Researcher: The target is the bacterial enamine deaminase RidA.

Target sequence: MPRQHINPDTLMKMSSYSQVVVASGSRTVYVAGQGAFDSEMRLIGAGDYYAQTVKALQNLATALEAAGAQLSDVVSSVMYVKDLNPAVLEQFSRAVSEALDGKPFPPNASTMVGVQALGFPDMLVEISAVAVID

Starting minibinder: SKSVKELAKEMSELVDRLDKKNKAGPPDENITWVVAYMKGFLNAKLKDNEEDKKELRDMIEIAKMMLKKYFGE

Predicted complex (target, then binder):
Amino acid sequence: MPRQHINPDTLMKMSSYSQVVVASGSRTVYVAGQGAFDSEMRLIGAGDYYAQTVKALQNLATALEAAGAQLSDVVSSVMYVKDLNPAVLEQFSRAVSEALDGKPFPPNASTMVGVQALGFPDMLVEISAVAVID
Amino acid sequence: SKSVKELAKEMSELVDRLDKKNKAGPPDENITWVVAYMKGFLNAKLKDNEEDKKELRDMIEIAKMMLKKYFGE
């Protein structure tokens, strides 16, 4: 059965995310929060919300690929953003809109929340996700 | 049907108008945050594809709704 995106008329609508995703598949993939780190544990884009968001999304795609999944298989995600404010939101939304070779992070049932701090020094963005595959 | 370039221009004009009206008096924070989100999207490298067009159309409708609801337009 194909994945269903449901946006009831009585809820707000934005094409950047889905209010509801109904998915069925034989395997559920849980991806740990991804920050802007490379394979040698170096932070990419210190002080730069745009660069860190791009790298975190690329890392999310890499983690999903290891499980045989793609970003289009993501049904739910949480985006944690340090010190979220309008200027930060502008940088974050630009990155999300083009991070994947000029394509956006596909819509899913997502939450974006501002936090005071994340688990590593200089970490500005962390993105976790759940995907469903066969 | 409109191109991504045409839709982006229409949205940019609406966002600029919404931002100006919001700043003309005590600003509404909900409008401030929505404007910031929309400007971030407009500053991205948009492509002439259906995903970007759909998001532009949705944002145009949201900007029009906010202009009407908050400023009587």
């Amino acid at each position: 059965m194909p994945r269903q995106h449901i946006n009831p008329d009585t809820l707000m609508k934005m094409s950047s995310y889905s209010q509801v995703v109904v998915a069925s598949g034989s395997r559920t993939v849980y991806v740990a929060g991804q920050g802007a780190f490379d394979s040698e544990m170096r932070l990419i884009g210190a002080g730069d919300y745009y660069a860190q968001t791009v790298k975190a999304l690329q890392n999310l795609a890499t983690a999903l690929e290891a499980a045989g999944a793609q970003l289009s298989d993501v049904v739910s995600s949480v985006m944690y953003v340090k010190d979220l404010n309008p200027a930060v939101l502008e940088q974050f939304s630009r990155a999300v809109s083009e991070a994947l070779d000029g394509k956006p992070f596909p819509p899913n049932a997502s939450t974006m929340v501002g936090v005071q701090a994340l688990g590593f020094p200089d970490m500005l963005v962390e993105i976790s996700a759940v995907a469903v595959i066969d | 049907s409109k191109s991504v370039k045409e839709l982006a221009k229409e949205m940019s004009e609406l966002v600029d108008r919404l931002d100006k009206k919001n700043k003309a008096g005590p600003p509404d924070e909900n409008i401030t945050w929505v404007v910031a989100y929309m400007k971030g999207f407009l500053n991205a490298k948009l492509k002439d594809n259906e995903e970007d067009k759909k998001e532009l159309r949705d944002m145009i409708e949201i900007a029009k709704m906010m202009l009407k609801k908050y400023f009587g337009e």

Modeller: Every structure and binding outcome here is computed, not measured.

Researcher: What do tyrosine in place of binder Ala36 and asparagine in place of Lys39 do?

Modeller: They are predicted to be neutral, so the start remains the incumbent. The binder sits differently: position 36 trades target Pro86 for Met14, and position 39 loses its packing against target Glu90.

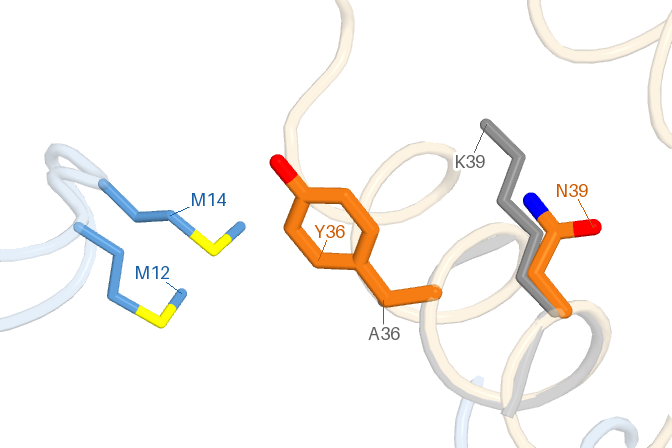
Tyr36 and Asn39 with target Met12 and Met14, the old binder overlaid on the new pose; old side chains are gray, new ones orange and target residues blue. Throughout, dashed lines are the polar contacts of just the one model drawn; the text counts only contacts that most of the models share.

Researcher: And glutamine in place of Trp33, with tyrosine in place of Lys39?

Modeller: Predicted binding is weaker. In the incumbent's second helix, Trp33 covers target Leu84, Asn85, Pro86 and Leu89. The variant cannot be placed reliably, but removing a large ring from that mostly nonpolar patch plausibly contributes.

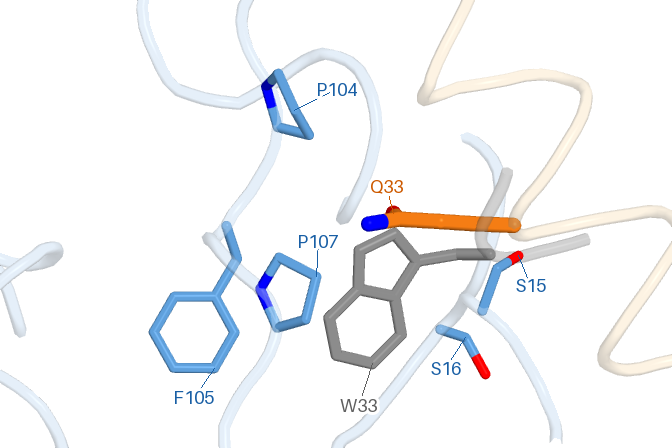
Glutamine in place of Trp33, binders overlaid, with target Ser15, Ser16, Pro104, Phe105 and Pro107.

Researcher: What about tryptophan in place of Thr32 and serine in place of Glu55?

Modeller: That is expected to hurt. Binder Thr32 rests on target Pro86, and Glu55, in the binder's third helix, on target Ser15 and Ser16. The new arrangement is too uncertain to blame either edit.

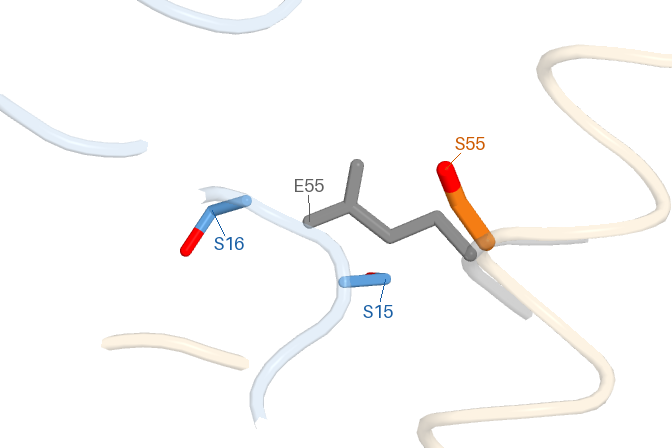
Serine in place of Glu55, with target Ser15 and Ser16.

Researcher: Glutamine in place of Tyr37, and isoleucine in place of Gly40?

Modeller: This design is predicted to bind more weakly. Binder Tyr37 lies against target Met14, Leu89 and Ser93 and hydrogen-bonds to Ser16, while binder Gly40 grazes target Glu90, Ser93 and Arg94. No dependable pose emerges, so lost ring packing and crowding at position 40 are only possibilities.

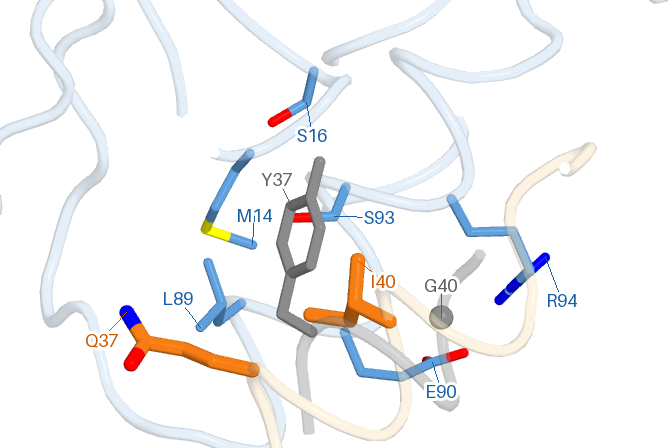
The new Gln37 and Ile40, with target Met14, Ser16, Leu89, Glu90, Ser93 and Arg94.

Researcher: How about glycine in place of Asn43 and serine in place of Ala44?

Modeller: Predicted binding is about the same, and the incumbent stays. Position 43 loses its hydrogen bond to target Glu90, while Ser44, in the adjoining binder loop, reaches target Arg94 as well as Glu98. Target Ser15 swaps its hydrogen bond from binder Asp58 to Glu55. These changes may cancel.

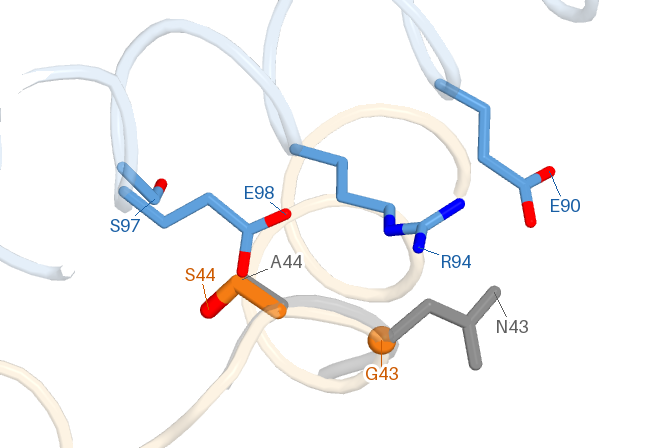
The new Gly43 and Ser44, with target Glu90, Arg94, Ser97 and Glu98.

Researcher: Arginine in place of Ala44, with serine in place of Asp58?

Modeller: The pair is predicted to be deleterious. The incumbent's small Ala44 fits against target Glu98, and its Asp58 hydrogen-bonds to target Ser15. Arginine might seem suited to a nearby glutamate, but no trustworthy pose supports that pairing.

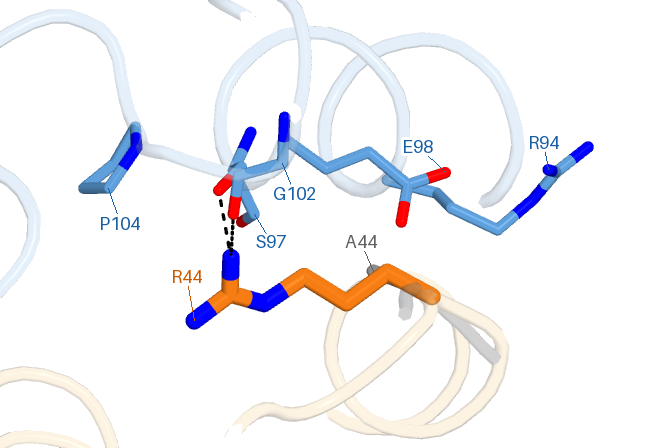
Arginine in place of Ala44, with target Arg94, Ser97, Glu98, Gly102 and Pro104.

Researcher: What happens with leucine in place of Thr32 and serine in place of Gly40?

Modeller: Little change in binding is expected, and neither edit is kept. In a different pose, Leu32 brushes target Met14 instead of resting on Pro86, and Ser40 has no consistent partner. The contacts do not explain the tie.

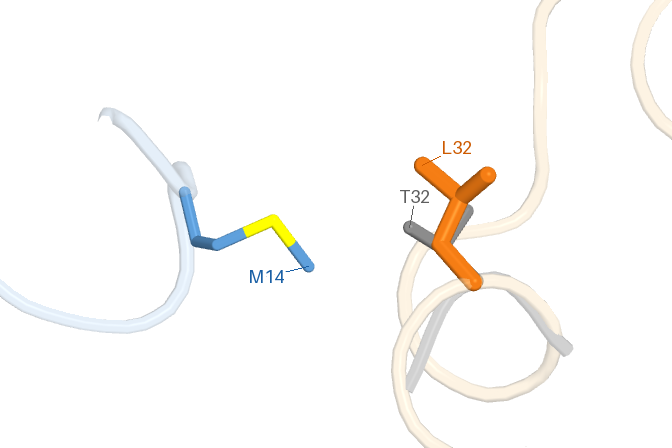
Leucine in place of Thr32, binders overlaid, with target Met14.

Researcher: And valine in place of Thr32, with threonine in place of Phe41?

Modeller: These are predicted to be neutral, leaving the incumbent unchanged. The binder repositions, losing position 32's contact with target Pro86, along with position 41's packing on target Ser97 and backbone hydrogen bond to Ser93. Why this costs so little is unclear.

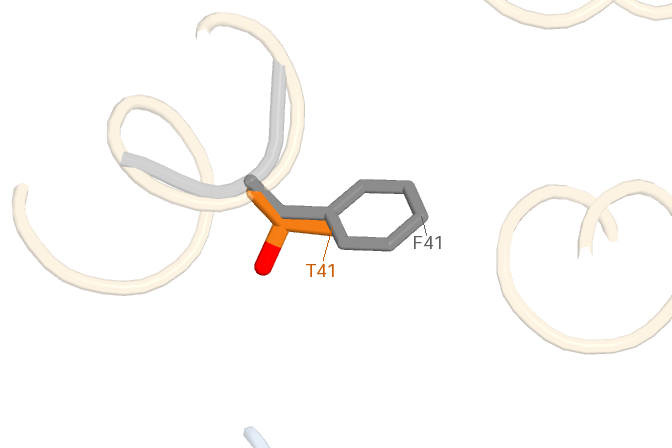
Threonine in place of Phe41, binders overlaid, with no target residue close enough to draw.

Researcher: Arginine in place of Gly40, and threonine in place of Asp58?

Modeller: They are expected to hurt. Binder Gly40 lies close to the target helix bearing Ser93, where arginine may be too bulky, and binder Asp58's hydrogen bond to target Ser15 is also at stake. The variant's placement is unresolved, so the cause remains open.

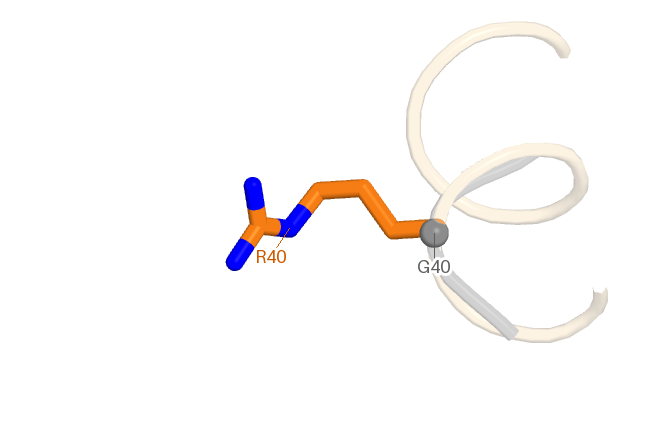
Arginine in place of Gly40, binders overlaid, with no target residue within drawing range.

Researcher: What about arginine in place of Lys47 and methionine in place of Asp52?

Modeller: Predicted binding is stronger, making this the incumbent. Binder loop residue Lys47 simply rests on target Gly102; arginine adds a salt bridge to target Asp101 and a hydrogen bond to its backbone. Where binder Asp52 has no regular partner, methionine skims target Ser97, Gly102, Lys103 and Pro104. Either edit could outweigh the hydrogen bonds lost at target Ser15 and Ser16.

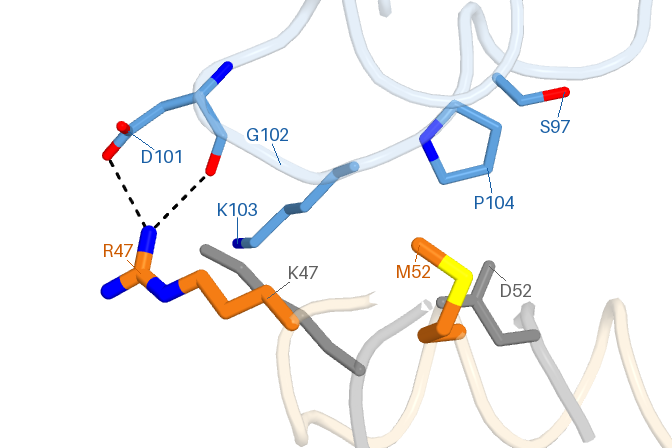
The new Arg47 and Met52, with target Ser97 and Asp101 through Pro104.

Researcher: Proline in place of Tyr37, with tyrosine in place of Phe41?

Modeller: This design is predicted to bind far more weakly. Both incumbent residues make backbone hydrogen bonds to target Ser93, and Tyr37 also packs against target Ser16 and Leu89. Proline removes the aromatic ring and may distort the helix, though no reliable pose separates the edits.

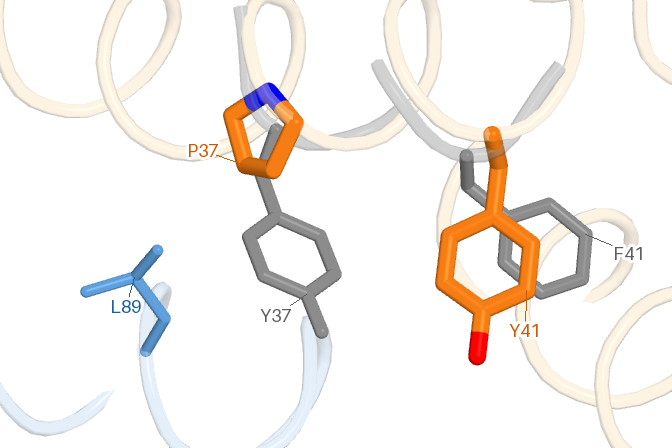
The new Pro37 and Tyr41, binders overlaid, with target Leu89.

Researcher: How do glutamate in place of Thr32 and aspartate in place of Met52 fare?

Modeller: They are predicted to be strongly deleterious. Position 32 leaves target Pro86, and position 52 loses its light touch around target Pro104. The binder shifts, breaking Arg47's salt bridge and Phe41's backbone hydrogen bond. Carboxylates may be poorly suited to these proline surfaces.

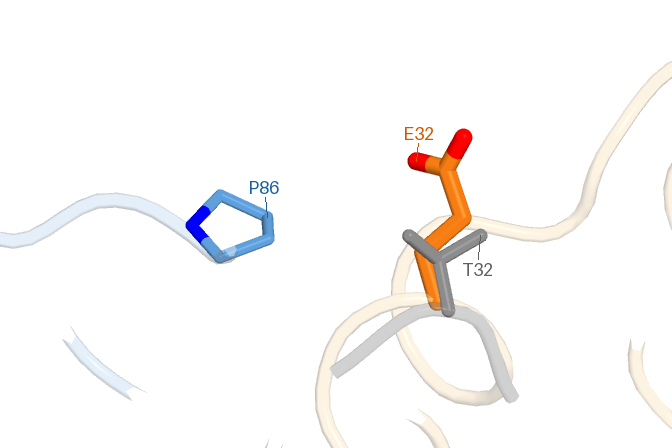
Glutamate in place of Thr32, with target Pro86.

Researcher: And lysine in place of Arg47, with asparagine in place of Met59?

Modeller: The pair is expected to help, and both edits carry forward. Binder Met59 only grazes target Ser15, whereas asparagine's amide hydrogen-bonds to it, plausibly a better polar match. Lys47 loses the bond to target Asp101's backbone but keeps the salt bridge, and binder Met52 settles against target Lys103 and Pro104.

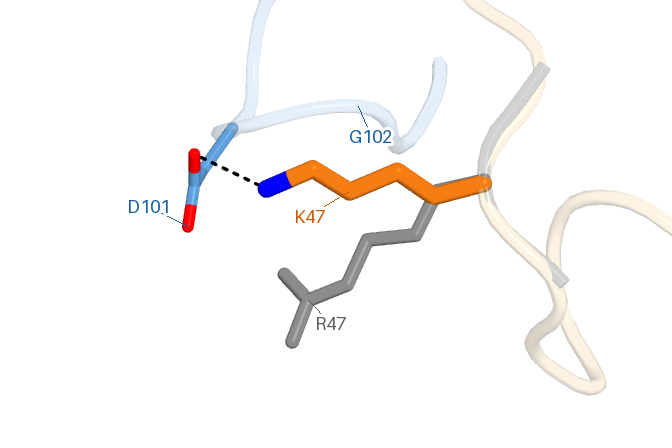
Lysine in place of Arg47, with target Asp101 and Gly102.

Researcher: Valine in place of Phe41, and phenylalanine in place of Glu55?

Modeller: This design is predicted to bind far more tightly and becomes the incumbent. Val41 keeps the backbone hydrogen bond to target Ser93 but gives up Ser97. Position 55 goes from touching target Pro104 and Pro107 to covering Ser97 and Pro104, and binder Ile62 gains target Lys13. Aromatic rings pack well on proline, and valine may make room for this one, but neither edit is isolated.

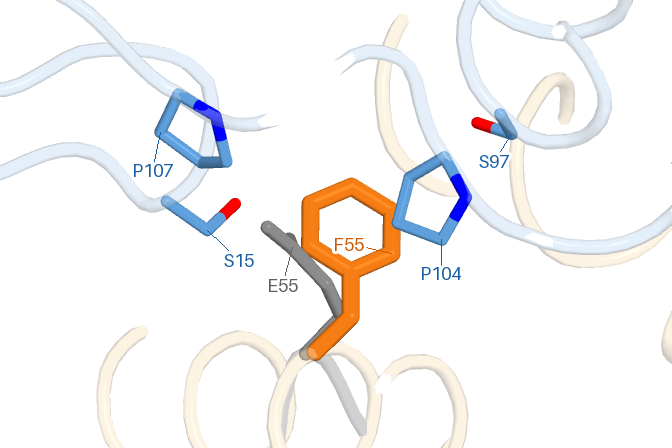
Phenylalanine in place of Glu55, with target Ser15, Ser97, Pro104 and Pro107.

Researcher: What about glutamine in place of Lys47 and tyrosine in place of Glu51?

Modeller: Weaker binding is predicted. Packing against target Gly102 and Lys103 survives, but the salt bridges from binder Lys47 to target Asp101 and binder Glu51 to target Lys103 disappear. Lost charge pairing may contribute, as may the fit of these particular replacements.

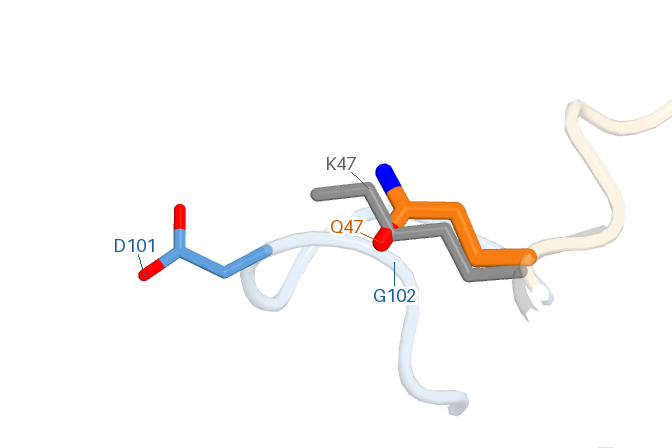
Glutamine in place of Lys47, with target Asp101 and Gly102.

Researcher: Leucine in place of Asn43, plus leucine in place of Met66?

Modeller: That is expected to hurt badly. Binder Asn43 hydrogen-bonds to target Glu90 and lies against Arg94, while binder Met66 makes no lasting contact. Leucine may suit those charged neighbours poorly, or position 66 may affect the fold; without a credible pose, neither is established.

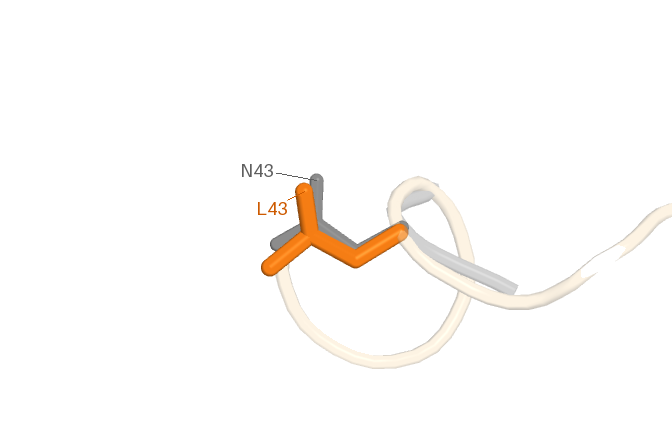
Leucine in place of Asn43, binders overlaid, with no target residue near enough to show.

Researcher: And aspartate in place of Glu51, with valine in place of Phe55?

Modeller: Predicted binding is weaker. Asp51 touches target Pro104 instead of pairing with Lys103, and Val55 retains target Pro104 but loses Ser97. Both side chains may be too short, a cost apparently not offset by binder Lys47's new hydrogen bond to target Asp101's backbone.

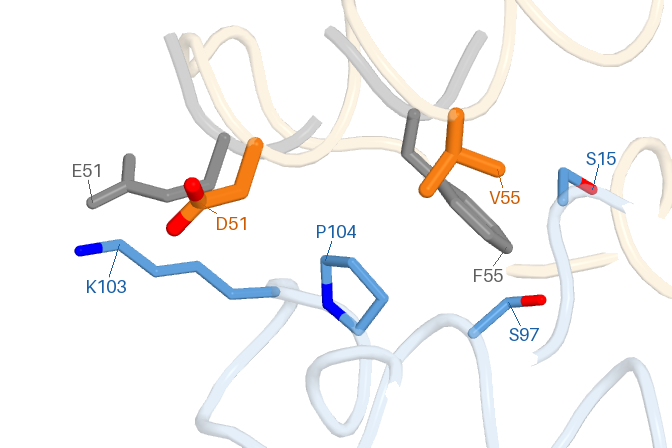
The new Asp51 and Val55, with target Ser15, Ser97, Lys103 and Pro104.

Researcher: Tyrosine in place of Val41, and glycine in place of Asn43?

Modeller: Together they are predicted to be highly deleterious. Tyr41 hydrogen-bonds to target Ser16 but loses the backbone bond to Ser93, and Gly43 loses the bond to target Glu90. Binder Tyr37 stops packing on target Ser16 and Ser93, and binder Phe55 leaves target Ser97. Since Gly43 appears in an earlier neutral design, crowding by tyrosine seems the likelier cause.

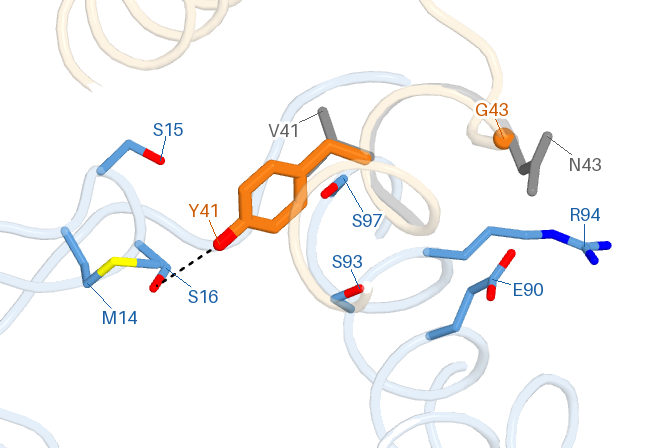
The new Tyr41 and Gly43, with target Met14 through Ser16, Glu90, Ser93, Arg94 and Ser97.

Researcher: What do tyrosine in place of Trp33 and alanine in place of Lys47 do?

Modeller: They are predicted to be neutral, so the incumbent stands. Tyr33 keeps target Asn85, Pro86 and Leu89 but misses Leu84. Ala47 trades the salt bridge to target Asp101 for a backbone-to-backbone hydrogen bond with Gly102, which may compensate. Binder Glu51's salt bridge and Phe55's contact with target Ser97 also go, so neither seems indispensable.

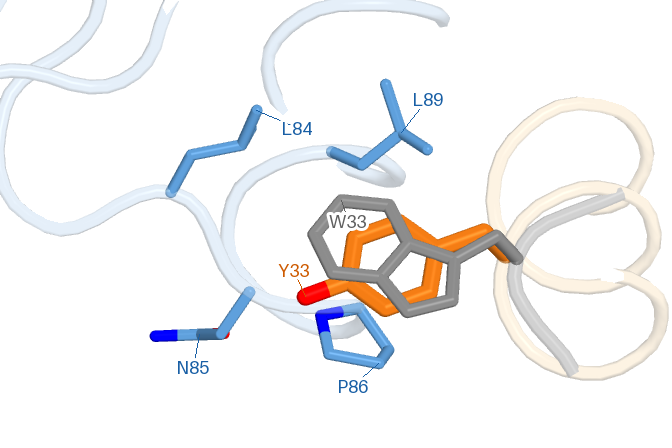
Tyrosine in place of Trp33, with target Leu84, Asn85, Pro86 and Leu89.

Researcher: Which design ranks highest overall?

Modeller: The one with valine in place of Phe41, methionine in place of Asp52, phenylalanine in place of Glu55 and asparagine in place of Met59. Its predicted binding is far stronger than the start's, and its interface is modelled with confidence.

Its sequence: SKSVKELAKEMSELVDRLDKKNKAGPPDENITWVVAYMKGVLNAKLKDNEEMKKFLRDNIEIAKMMLKKYFGE

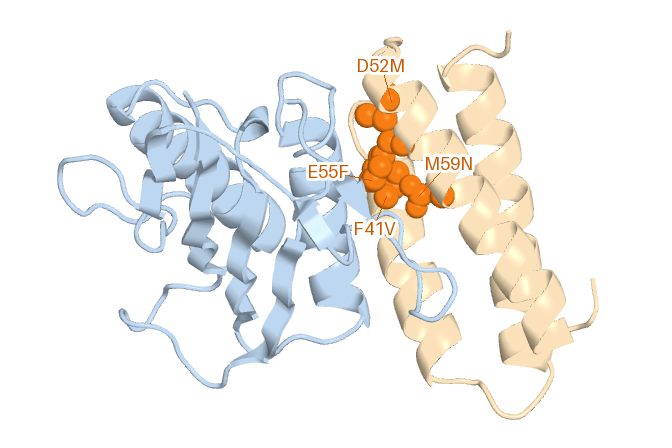
The whole complex, with the target pale blue, the binder pale orange and side chains that differ from the start as orange spheres.

Researcher: What does this target want from a binder?

Modeller: Along the binder's second helix, the predictions favor an aromatic ring at 33 over target Pro86 and Leu89, tyrosine at 37 against target Leu89 and Ser93, and compact valine at 41, paired with phenylalanine at 55 over target Ser97 and Pro104. Elsewhere on the third helix, they favor methionine at 52 beside target Lys103 and asparagine at 59 for target Ser15. Binder Lys47 and Glu51 complement target Asp101 and Lys103, though a design without those salt bridges ranks similarly.

They disfavor designs with proline or glutamine at 37, glutamine at 33, bulk at 40 or 44, tyrosine at 41, leucine at 43, or acids at both 32 and 52. Because the edits come in pairs, each single-position preference remains an inference.